# Side-chain replacements in a minibinder against heme-binding protein 1

The target was heme-binding protein 1 from the bony fish group Clupeocephala, possibly a single domain of it.

Target sequence: MFGMIKNSLFGNSEETQYKLLSSETKDGVSFEVRRYDPAKYATISSEGRTYEQVIGELVRKLLMYIGGSNEQEEAMGTAFPIIITVYPRNDGVFSRRLVVGIRIPSIYQQSPPTPIDSAIRIEERPGMTVYALQFGGFAGESEYRAEALRLTRTLGETAPFQRKQYFCCSYDPPLKPYGRRNEVWFLQEEP

Starting binder, a 64-residue minibinder: MKRKLKAQIKALRELIPQYREALEDLRRRMREGPSEDLEKNYEYVKEQLDDAIEELREMEEAAQ

Predicted complex (target, then binder):
């Protein structure tokens, strides 16, 4: 079901590689523990607006950057997933802070194309180990929240993961709106 | 400035047909068997297409 390396659905697009540390099923819920290496990402941050108000705009801006809206006019393939960092409030509702990111494809990692849109930053992110839960179908805030709750309950109260933020991941851009593949990732805290 | 805007216009012009194709696929699937999931996807993609078209028109006016 979950694999270590998956082929892109869009020709020269790629999926971000990782090391599979374990694949587990608890109470009928399957999840993986994965290690992702450090890498550069193109990111956009938003404050003050809700997920639903802003997510389409931010993803579109990043896709334009990937598609050639950069100083080098490079049309890059997309390195999936699109990763959305969310900051839930105590009741689980997403706060009005979010960061959308797309990994810079492997061949551009050393010298990423320069963004033209001032909202886009090139960030280096550290390596991370995540608990990853995959689910299908349309995913907006309420669907991601439901799956995040499911993963939380499966891992249990003593599992060492970050609770102040998590990642909502989409493997399908808005250009393939059916048969969607989504994940929630919880960052594992290291002792 | 004008070079930045032309690059953005080009990228957006390449995205819009892809949104249209996705909507056509969704309409076909909904005719074969509607579902709440398909309806949510359709509404989302339609909104993205409408927003992209509006954004393109604004950029084209600014470029003249």
């Amino acid at each position: 079901m979950f694999g270590m390396i998956k082929n892109s659905l869009f020709g020269n697009s790629e999926e971000t590689q990782y090391k599979l540390l374990s694949s587990e099923t608890k109470d009928g819920v399957s999840f993986e523990v994965r290690r992702y290496d450090p890498a550069k990402y193109a990111t956009i941050s938003s404050e003050g607006r809700t997920y639903e108000q802003v997510i389409g705009e931010l993803v579109r801006k990043l896709l334009m950057y990937i598609g050639g809206s950069n100083e080098q006019e490079e049309a890059m393939g997309t390195a999936f997933p699109i990763i959305i960092t969310v900051y839930p409030r105590n009741d689980g509702v997403f706060s009005r802070r979010l960061v959308v990111g797309i990994r810079i494809p492997s061949i551009y990692q050393q010298s990423p194309p320069t963004p033209i849109d001032s909202a886009i930053r090139i960030e280096e992110r550290p390596g991370m180990t995540v608990y990853a839960l995959q689910f299908g179908g349309f995913a907006g805030e309420s669907e991601y929240r439901a799956e995040a709750l499911r993963l939380t309950r499966t891992l249990g109260e003593t599992a060492p993961f970050q609770r102040k933020q998590y990642f909502c991941c989409s493997y399908d851009p808005p250009l393939k709106p059916y048969g969607r593949r989504n994940e929630v990732w919880f960052l594992q805290e290291e002792p | 400035m004008k070079r930045k805007l032309k690059a953005q216009i080009k990228a957006l012009r390449e995205l819009i047909p892809q949104y249209r194709e996705a909507l056509e696929d969704l309409r076909r699937r909904m005719r074969e068997g509607p579902s709440e999931d398909l309806e949510k996807n359709y509404e989302y993609v339609k909104e993205q297409l409408d927003d992209a078209i509006e954004e393109l028109r604004e950029m084209e006016e600014a470029a003249q």

The site combined a helical face of the target, bearing Gly56, Arg60 and Met64, with loops carrying Ile116, Phe138 and the stretch from Pro174 to Tyr178. The binder met it with two helices. All structures and binding effects described here were computed, and only experiment could confirm them.

1. The first design, p.Asp25Glu/p.Ala52Val, changed both helices. Binder Asp25, in the first, grazed target Tyr178, while Ala52, in the second, lay against target Arg60. Relative to the starting binder, the pair weakened the predicted interaction. Glu25 reached target Pro177 and Val52 stayed on Arg60, but binder Ala11 left target Met64, and Asn41 traded its hydrogen bond with target Arg180 for one to the Lys176 backbone. The larger side chains may have shifted the binder, and neither was kept.

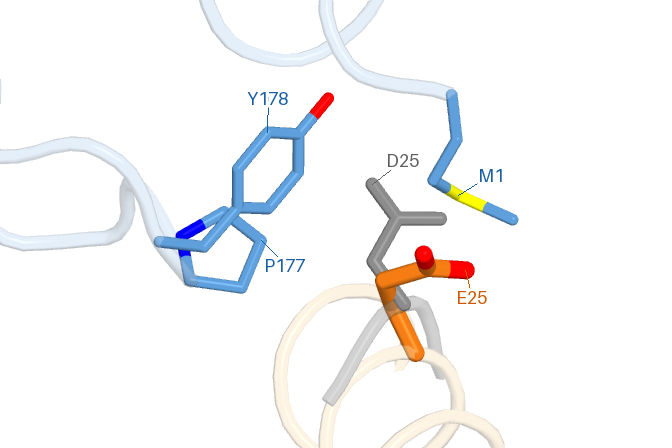
The p.Asp25Glu replacement near target Pro177 and Tyr178, with the old side chain gray, the new one orange and target residues blue. In every panel, a dashed line is a polar contact in that particular model; the discussion ignores those that don't recur across predictions.

2. The replacement p.Leu12Asp concerned a first-helix leucine resting on target Arg60 and Met64. For this variant, predicted affinity declined sharply. No reliable bound arrangement emerged. Although aspartate can pair with arginine, the leucine probably covered nonpolar surface where a short, charged group would be costly to bury.

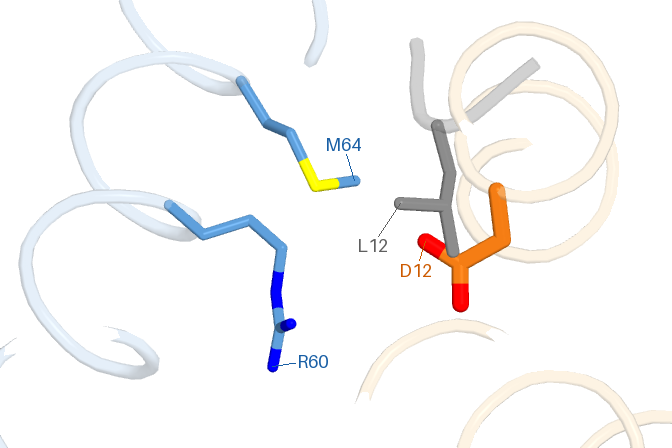
The p.Leu12Asp replacement beside target Arg60 and Met64.

3. In p.Ala22Ser/p.Asn41Met, first-helix Ala22 had touched target Leu175, and second-helix Asn41 had lain against target Phe138 and Pro177 while hydrogen-bonding to Arg180. With both replacements in place, modelled binding was stronger, and this became the best design so far. Ser22 hydrogen-bonded to the backbone of target Pro174 and contacted Leu175 and Pro177. Met41 gave up the Arg180 bond but stayed on Phe138 and Pro177, whose rings plausibly suited a flexible, nonpolar chain. Elsewhere, binder Lys4 gained a salt bridge to target Glu71, and Asp37 lost its hold on target Gly137 and Phe138. Neither replacement could be credited separately.

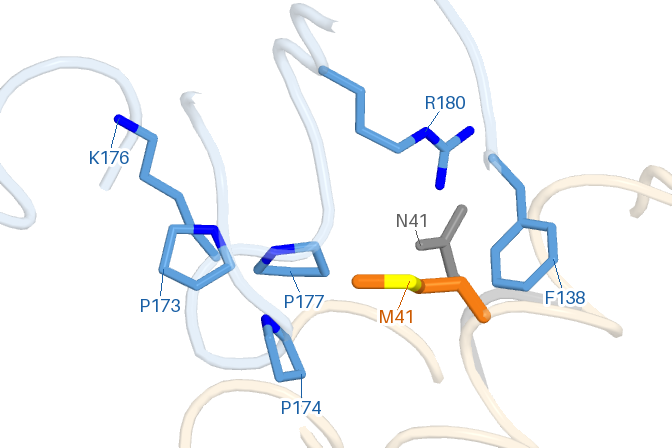
The p.Asn41Met replacement among target Phe138, Pro177 and Arg180.

4. The replacement p.Asp51Asn removed a charge from a second-helix residue that only brushed target Arg60. It was instructive because it hardly moved predicted binding. Asn51 remained just as peripheral, suggesting that the charge had contributed little, and it was not adopted.

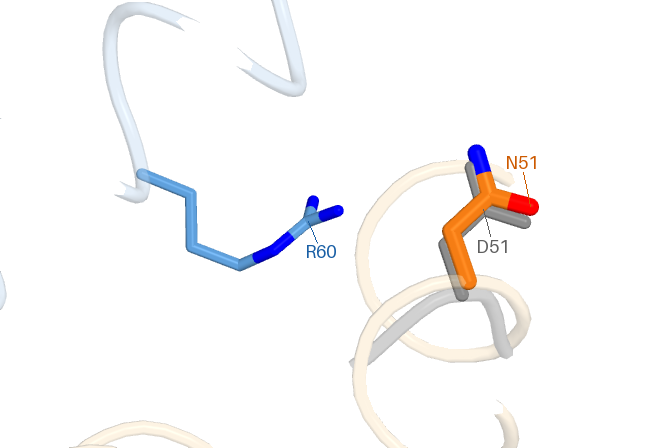
The p.Asp51Asn replacement near target Arg60.

5. Both positions in p.Asp37Ala/p.Ala52Glu lay in the second helix, with Asp37 now skimming target Gly137 and Phe138, and Ala52 skimming Arg60. For this pair, computed binding was much lower. The complex could not be modelled with confidence, so the cause remained uncertain. Both designs that enlarged Ala52 fared worse, hinting at limited room, but each carried another replacement.

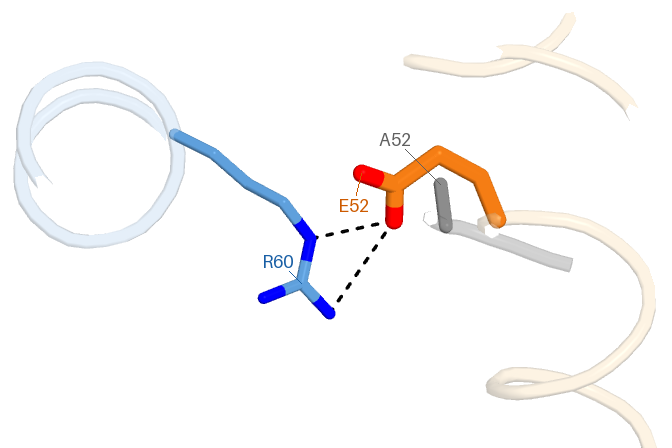
The p.Ala52Glu replacement near target Arg60.

6. The replacement p.Lys4Leu altered a lysine near the binder's amino terminus that paired with target Glu71 and leaned on Ile116. The resulting binder was predicted to be comparable to the best design so far. Leu4 touched both target residues without the salt bridge, and binder Ala7 met target Glu73. Nonpolar contact may have offset the lost charge pair. Lys4 was retained.

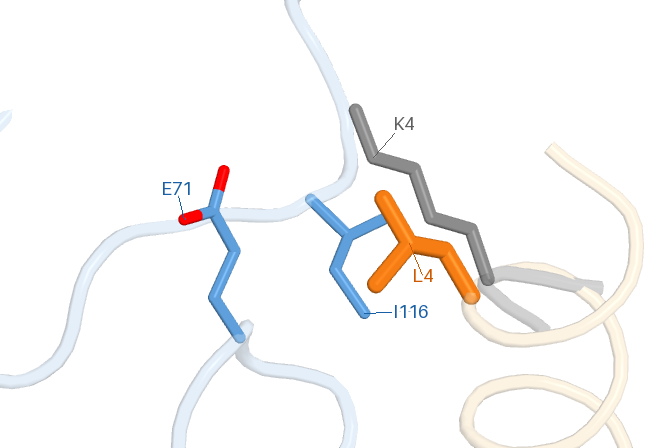
The p.Lys4Leu replacement beside target Glu71 and Ile116.

7. In p.Glu14Met/p.Tyr19Ala, first-helix Glu14 had made glancing contact with target Phe10 and Gly67, while Tyr19 had spanned target Arg60 and Leu175. Relative to the best design so far, the pair made the modelled interaction weaker. Met14 stayed marginal, Ala19 scarcely reached Leu175, and binder Leu15 left Arg60. Binder Met41, Val45 and Gln48 closed in on Leu175, perhaps compensating incompletely for the missing ring.

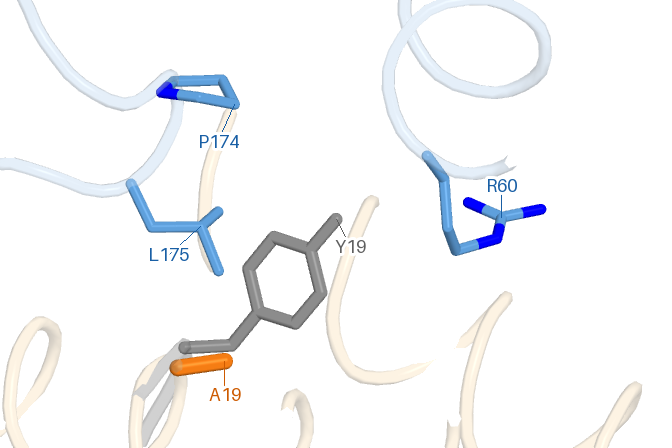
The p.Tyr19Ala replacement near target Arg60, Pro174 and Leu175.

8. The replacement p.Glu14Thr changed the same glutamate alone, at the fringe of target Phe10 and Gly67. For this variant, predicted affinity held steady. Thr14 settled against Phe10, but the contact apparently added little, and it was not carried forward. This tolerance pointed to Tyr19 as the likelier source of the preceding loss.

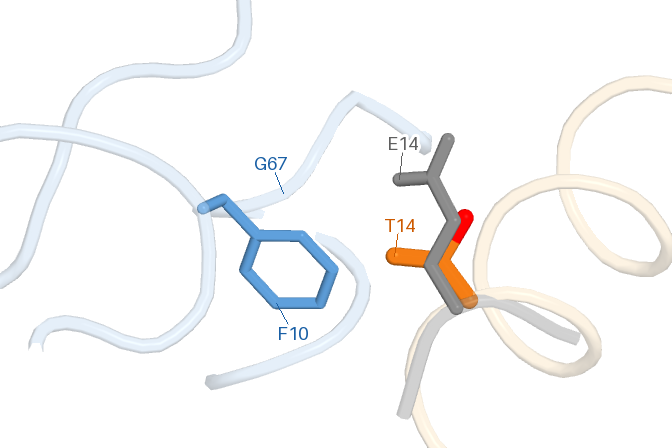
The p.Glu14Thr replacement near target Phe10 and Gly67.

9. The design p.Gln8Leu/p.Glu14Val made the first helix more hydrophobic, replacing Gln8, which rested on target Ile116, along with the loosely engaged Glu14. With these in place, binding was expected to be far weaker than for the best design so far. Leu8 contacted target Met64 instead, Val14 met target Phe2, and binder Gln18 lost target Leu9. Since position 14 had accepted the similarly shaped threonine, the change at Gln8 was the likelier cause, though it was never isolated.

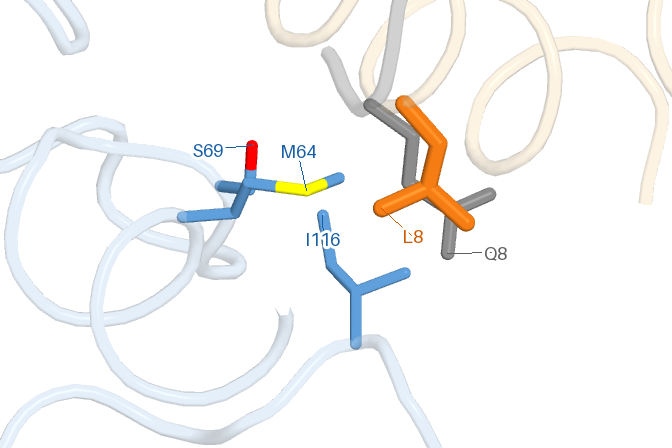
The p.Gln8Leu replacement among target Met64, Ser69 and Ile116.

10. In p.Tyr19Phe/p.Lys40Ala, the tyrosine over target Arg60 and Leu175 lost its hydroxyl, and a second-helix lysine that lay on target Phe138 and paired with Glu143 was shortened. The combination impaired predicted binding. Phe19 contacted Pro174 and Leu175 but no longer Arg60, and Ala40 kept Phe138 without the salt bridge. Either loss could have accounted for the decline.

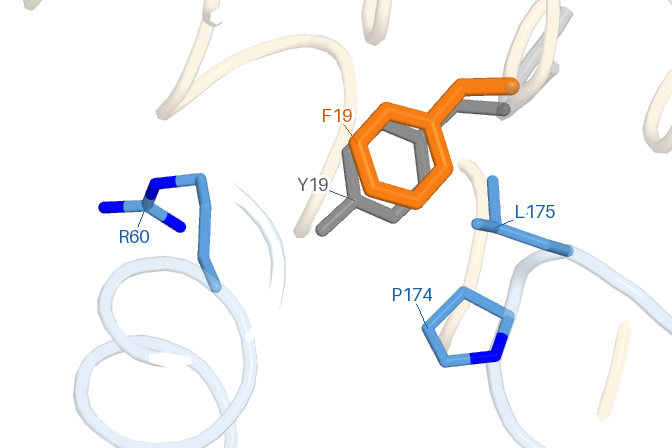
The p.Tyr19Phe replacement near target Arg60, Pro174 and Leu175.

11. The pair p.Arg3Lys/p.Tyr44Phe involved first-helix Arg3, salt-bridged to target Glu73, and second-helix Tyr44, set against target Phe138 and Pro174. For this design, computed binding was essentially steady. Lys3 only skirted target Glu71 and Glu73, while Phe44 kept the tyrosine's contacts and added Gly56. The ring seemed to matter more than its hydroxyl, although opposing effects could have cancelled. Neither change was retained.

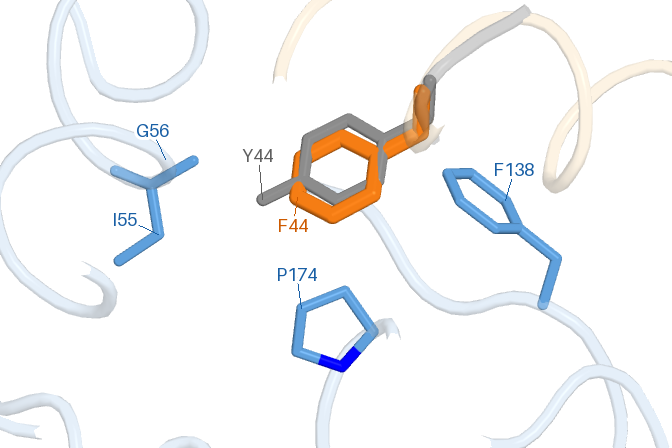
The p.Tyr44Phe replacement among target Gly56, Phe138 and Pro174.

12. The replacement p.Leu26Val shortened a first-helix side chain that lay against target Pro177. This binder was predicted to bind more strongly and became the best design so far. Val26 had no persistent target contact, but binder Asp37 regained its contact with target Phe138 and its hydrogen bond to that residue's backbone. The smaller side chain may have let the second helix settle closer, an indirect effect that the contacts could not establish.

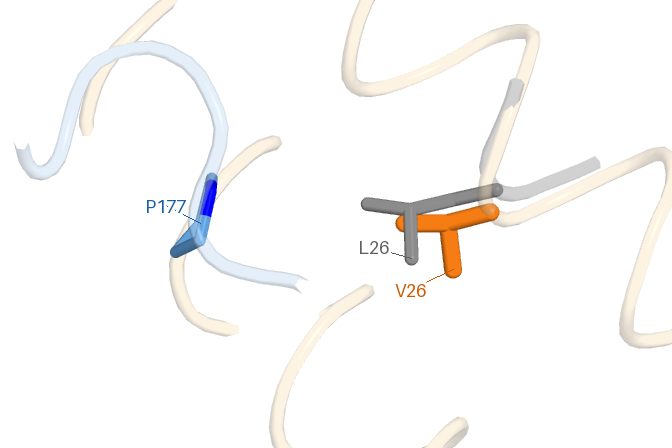
The p.Leu26Val replacement near target Pro177.

13. In p.Gln18Val/p.Gln48Glu, first-helix Gln18 had touched target Leu175, and second-helix Gln48 had rested on target Gly56 while hydrogen-bonding to Arg60. Relative to the best design so far, the predicted interaction weakened. Glu48 formed a salt bridge with Arg60 and touched Gly56 and Leu175, but Val18 left Leu175 and merely brushed target Lys6, Leu9 and Phe10. Binder Leu15 moved from target Leu63 to Ile5, which Glu14 also engaged. Disturbed first-helix packing may have outweighed the new charge pair.

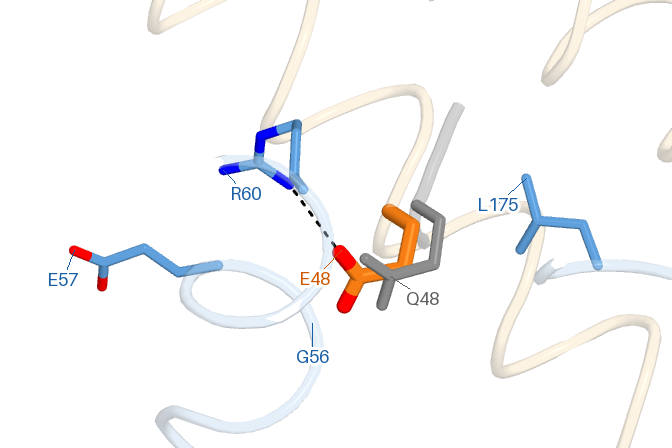
The p.Gln48Glu replacement among target Gly56, Arg60 and Leu175.

14. The replacement p.Glu14Lys reversed the charge of a binder residue in faint contact with target Gly67. With it in place, modelled binding was about the same as for the best design so far. Lys14 lay on target Leu9 and hydrogen-bonded to the Gly67 backbone, and binder Arg3 paired with target Glu71. Such contacts at the rim probably gained little over exposure to water, and Glu14 stayed.

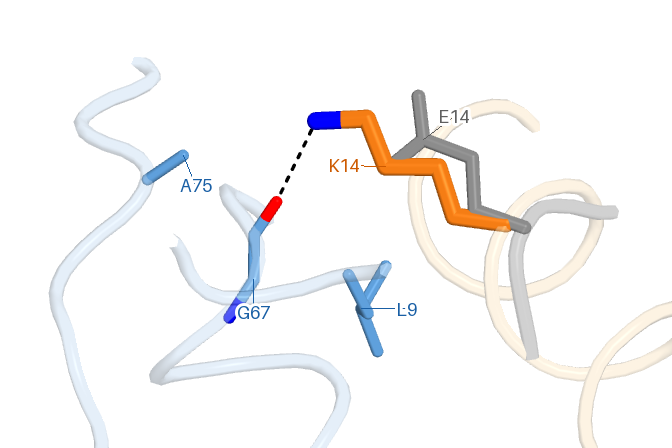
The p.Glu14Lys replacement near target Leu9 and Gly67.

15. The design p.Leu15Tyr/p.Lys40Arg enlarged first-helix Leu15, which sat between target Leu63 and Leu175, and Lys40, which engaged target Phe138 and Glu143. The pair greatly impaired predicted binding. Arg40 preserved the lysine's interactions, whereas Tyr15 contacted target Leu9, Phe10 and Arg60 instead of the leucine's partners. Binder Gln8 lost target Ile116, and Asp37 lost Phe138. An oversized ring at position 15 was the more plausible cause, though it was not tested alone.

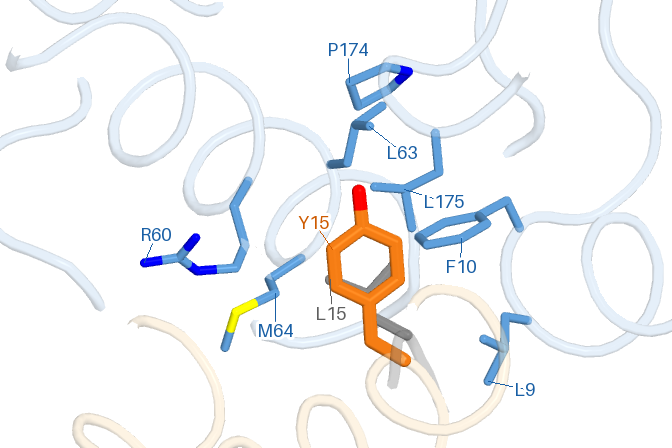
The p.Leu15Tyr replacement among target Leu9, Phe10, Arg60, Leu63 and Leu175.

The best design overall carried p.Ala22Ser/p.Leu26Val/p.Asn41Met. Its interface was modelled with confidence, and its predicted binding was far stronger than that of the starting binder.

Final sequence: MKRKLKAQIKALRELIPQYRESLEDVRRRMREGPSEDLEKMYEYVKEQLDDAIEELREMEEAAQ

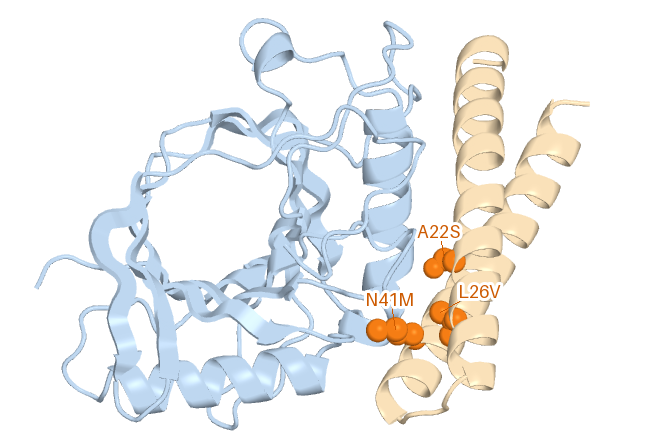
The final complex, with the target pale blue, the binder pale orange and side chains differing from the start shown as orange spheres.

For this target, the predictions favored a nonpolar core, with binder Leu12 on target Met64, Leu15 between target Leu63 and Leu175, and Tyr19 on Leu175. Binder Met41 and an aromatic ring at position 44 covered target Phe138 and Pro177. The loop from target Leu175 to Pro177 suited small binder side chains: Ser22, finally hydrogen-bonded to the Leu175 backbone, and valine rather than leucine at position 26. Polar contacts bordered this core, joining binder Asp37 to the target Phe138 backbone, Lys40 to target Glu143, and Gln48 and Glu55 to target Arg60. Binder positions 4, 14 and 51 tolerated change without predicted gain. The clearest thing to avoid was aspartate at position 12. On the less certain evidence of paired replacements, the predictions also disfavored bulk at binder positions 15 and 52 and the loss of Gln8, Gln18 or Tyr19.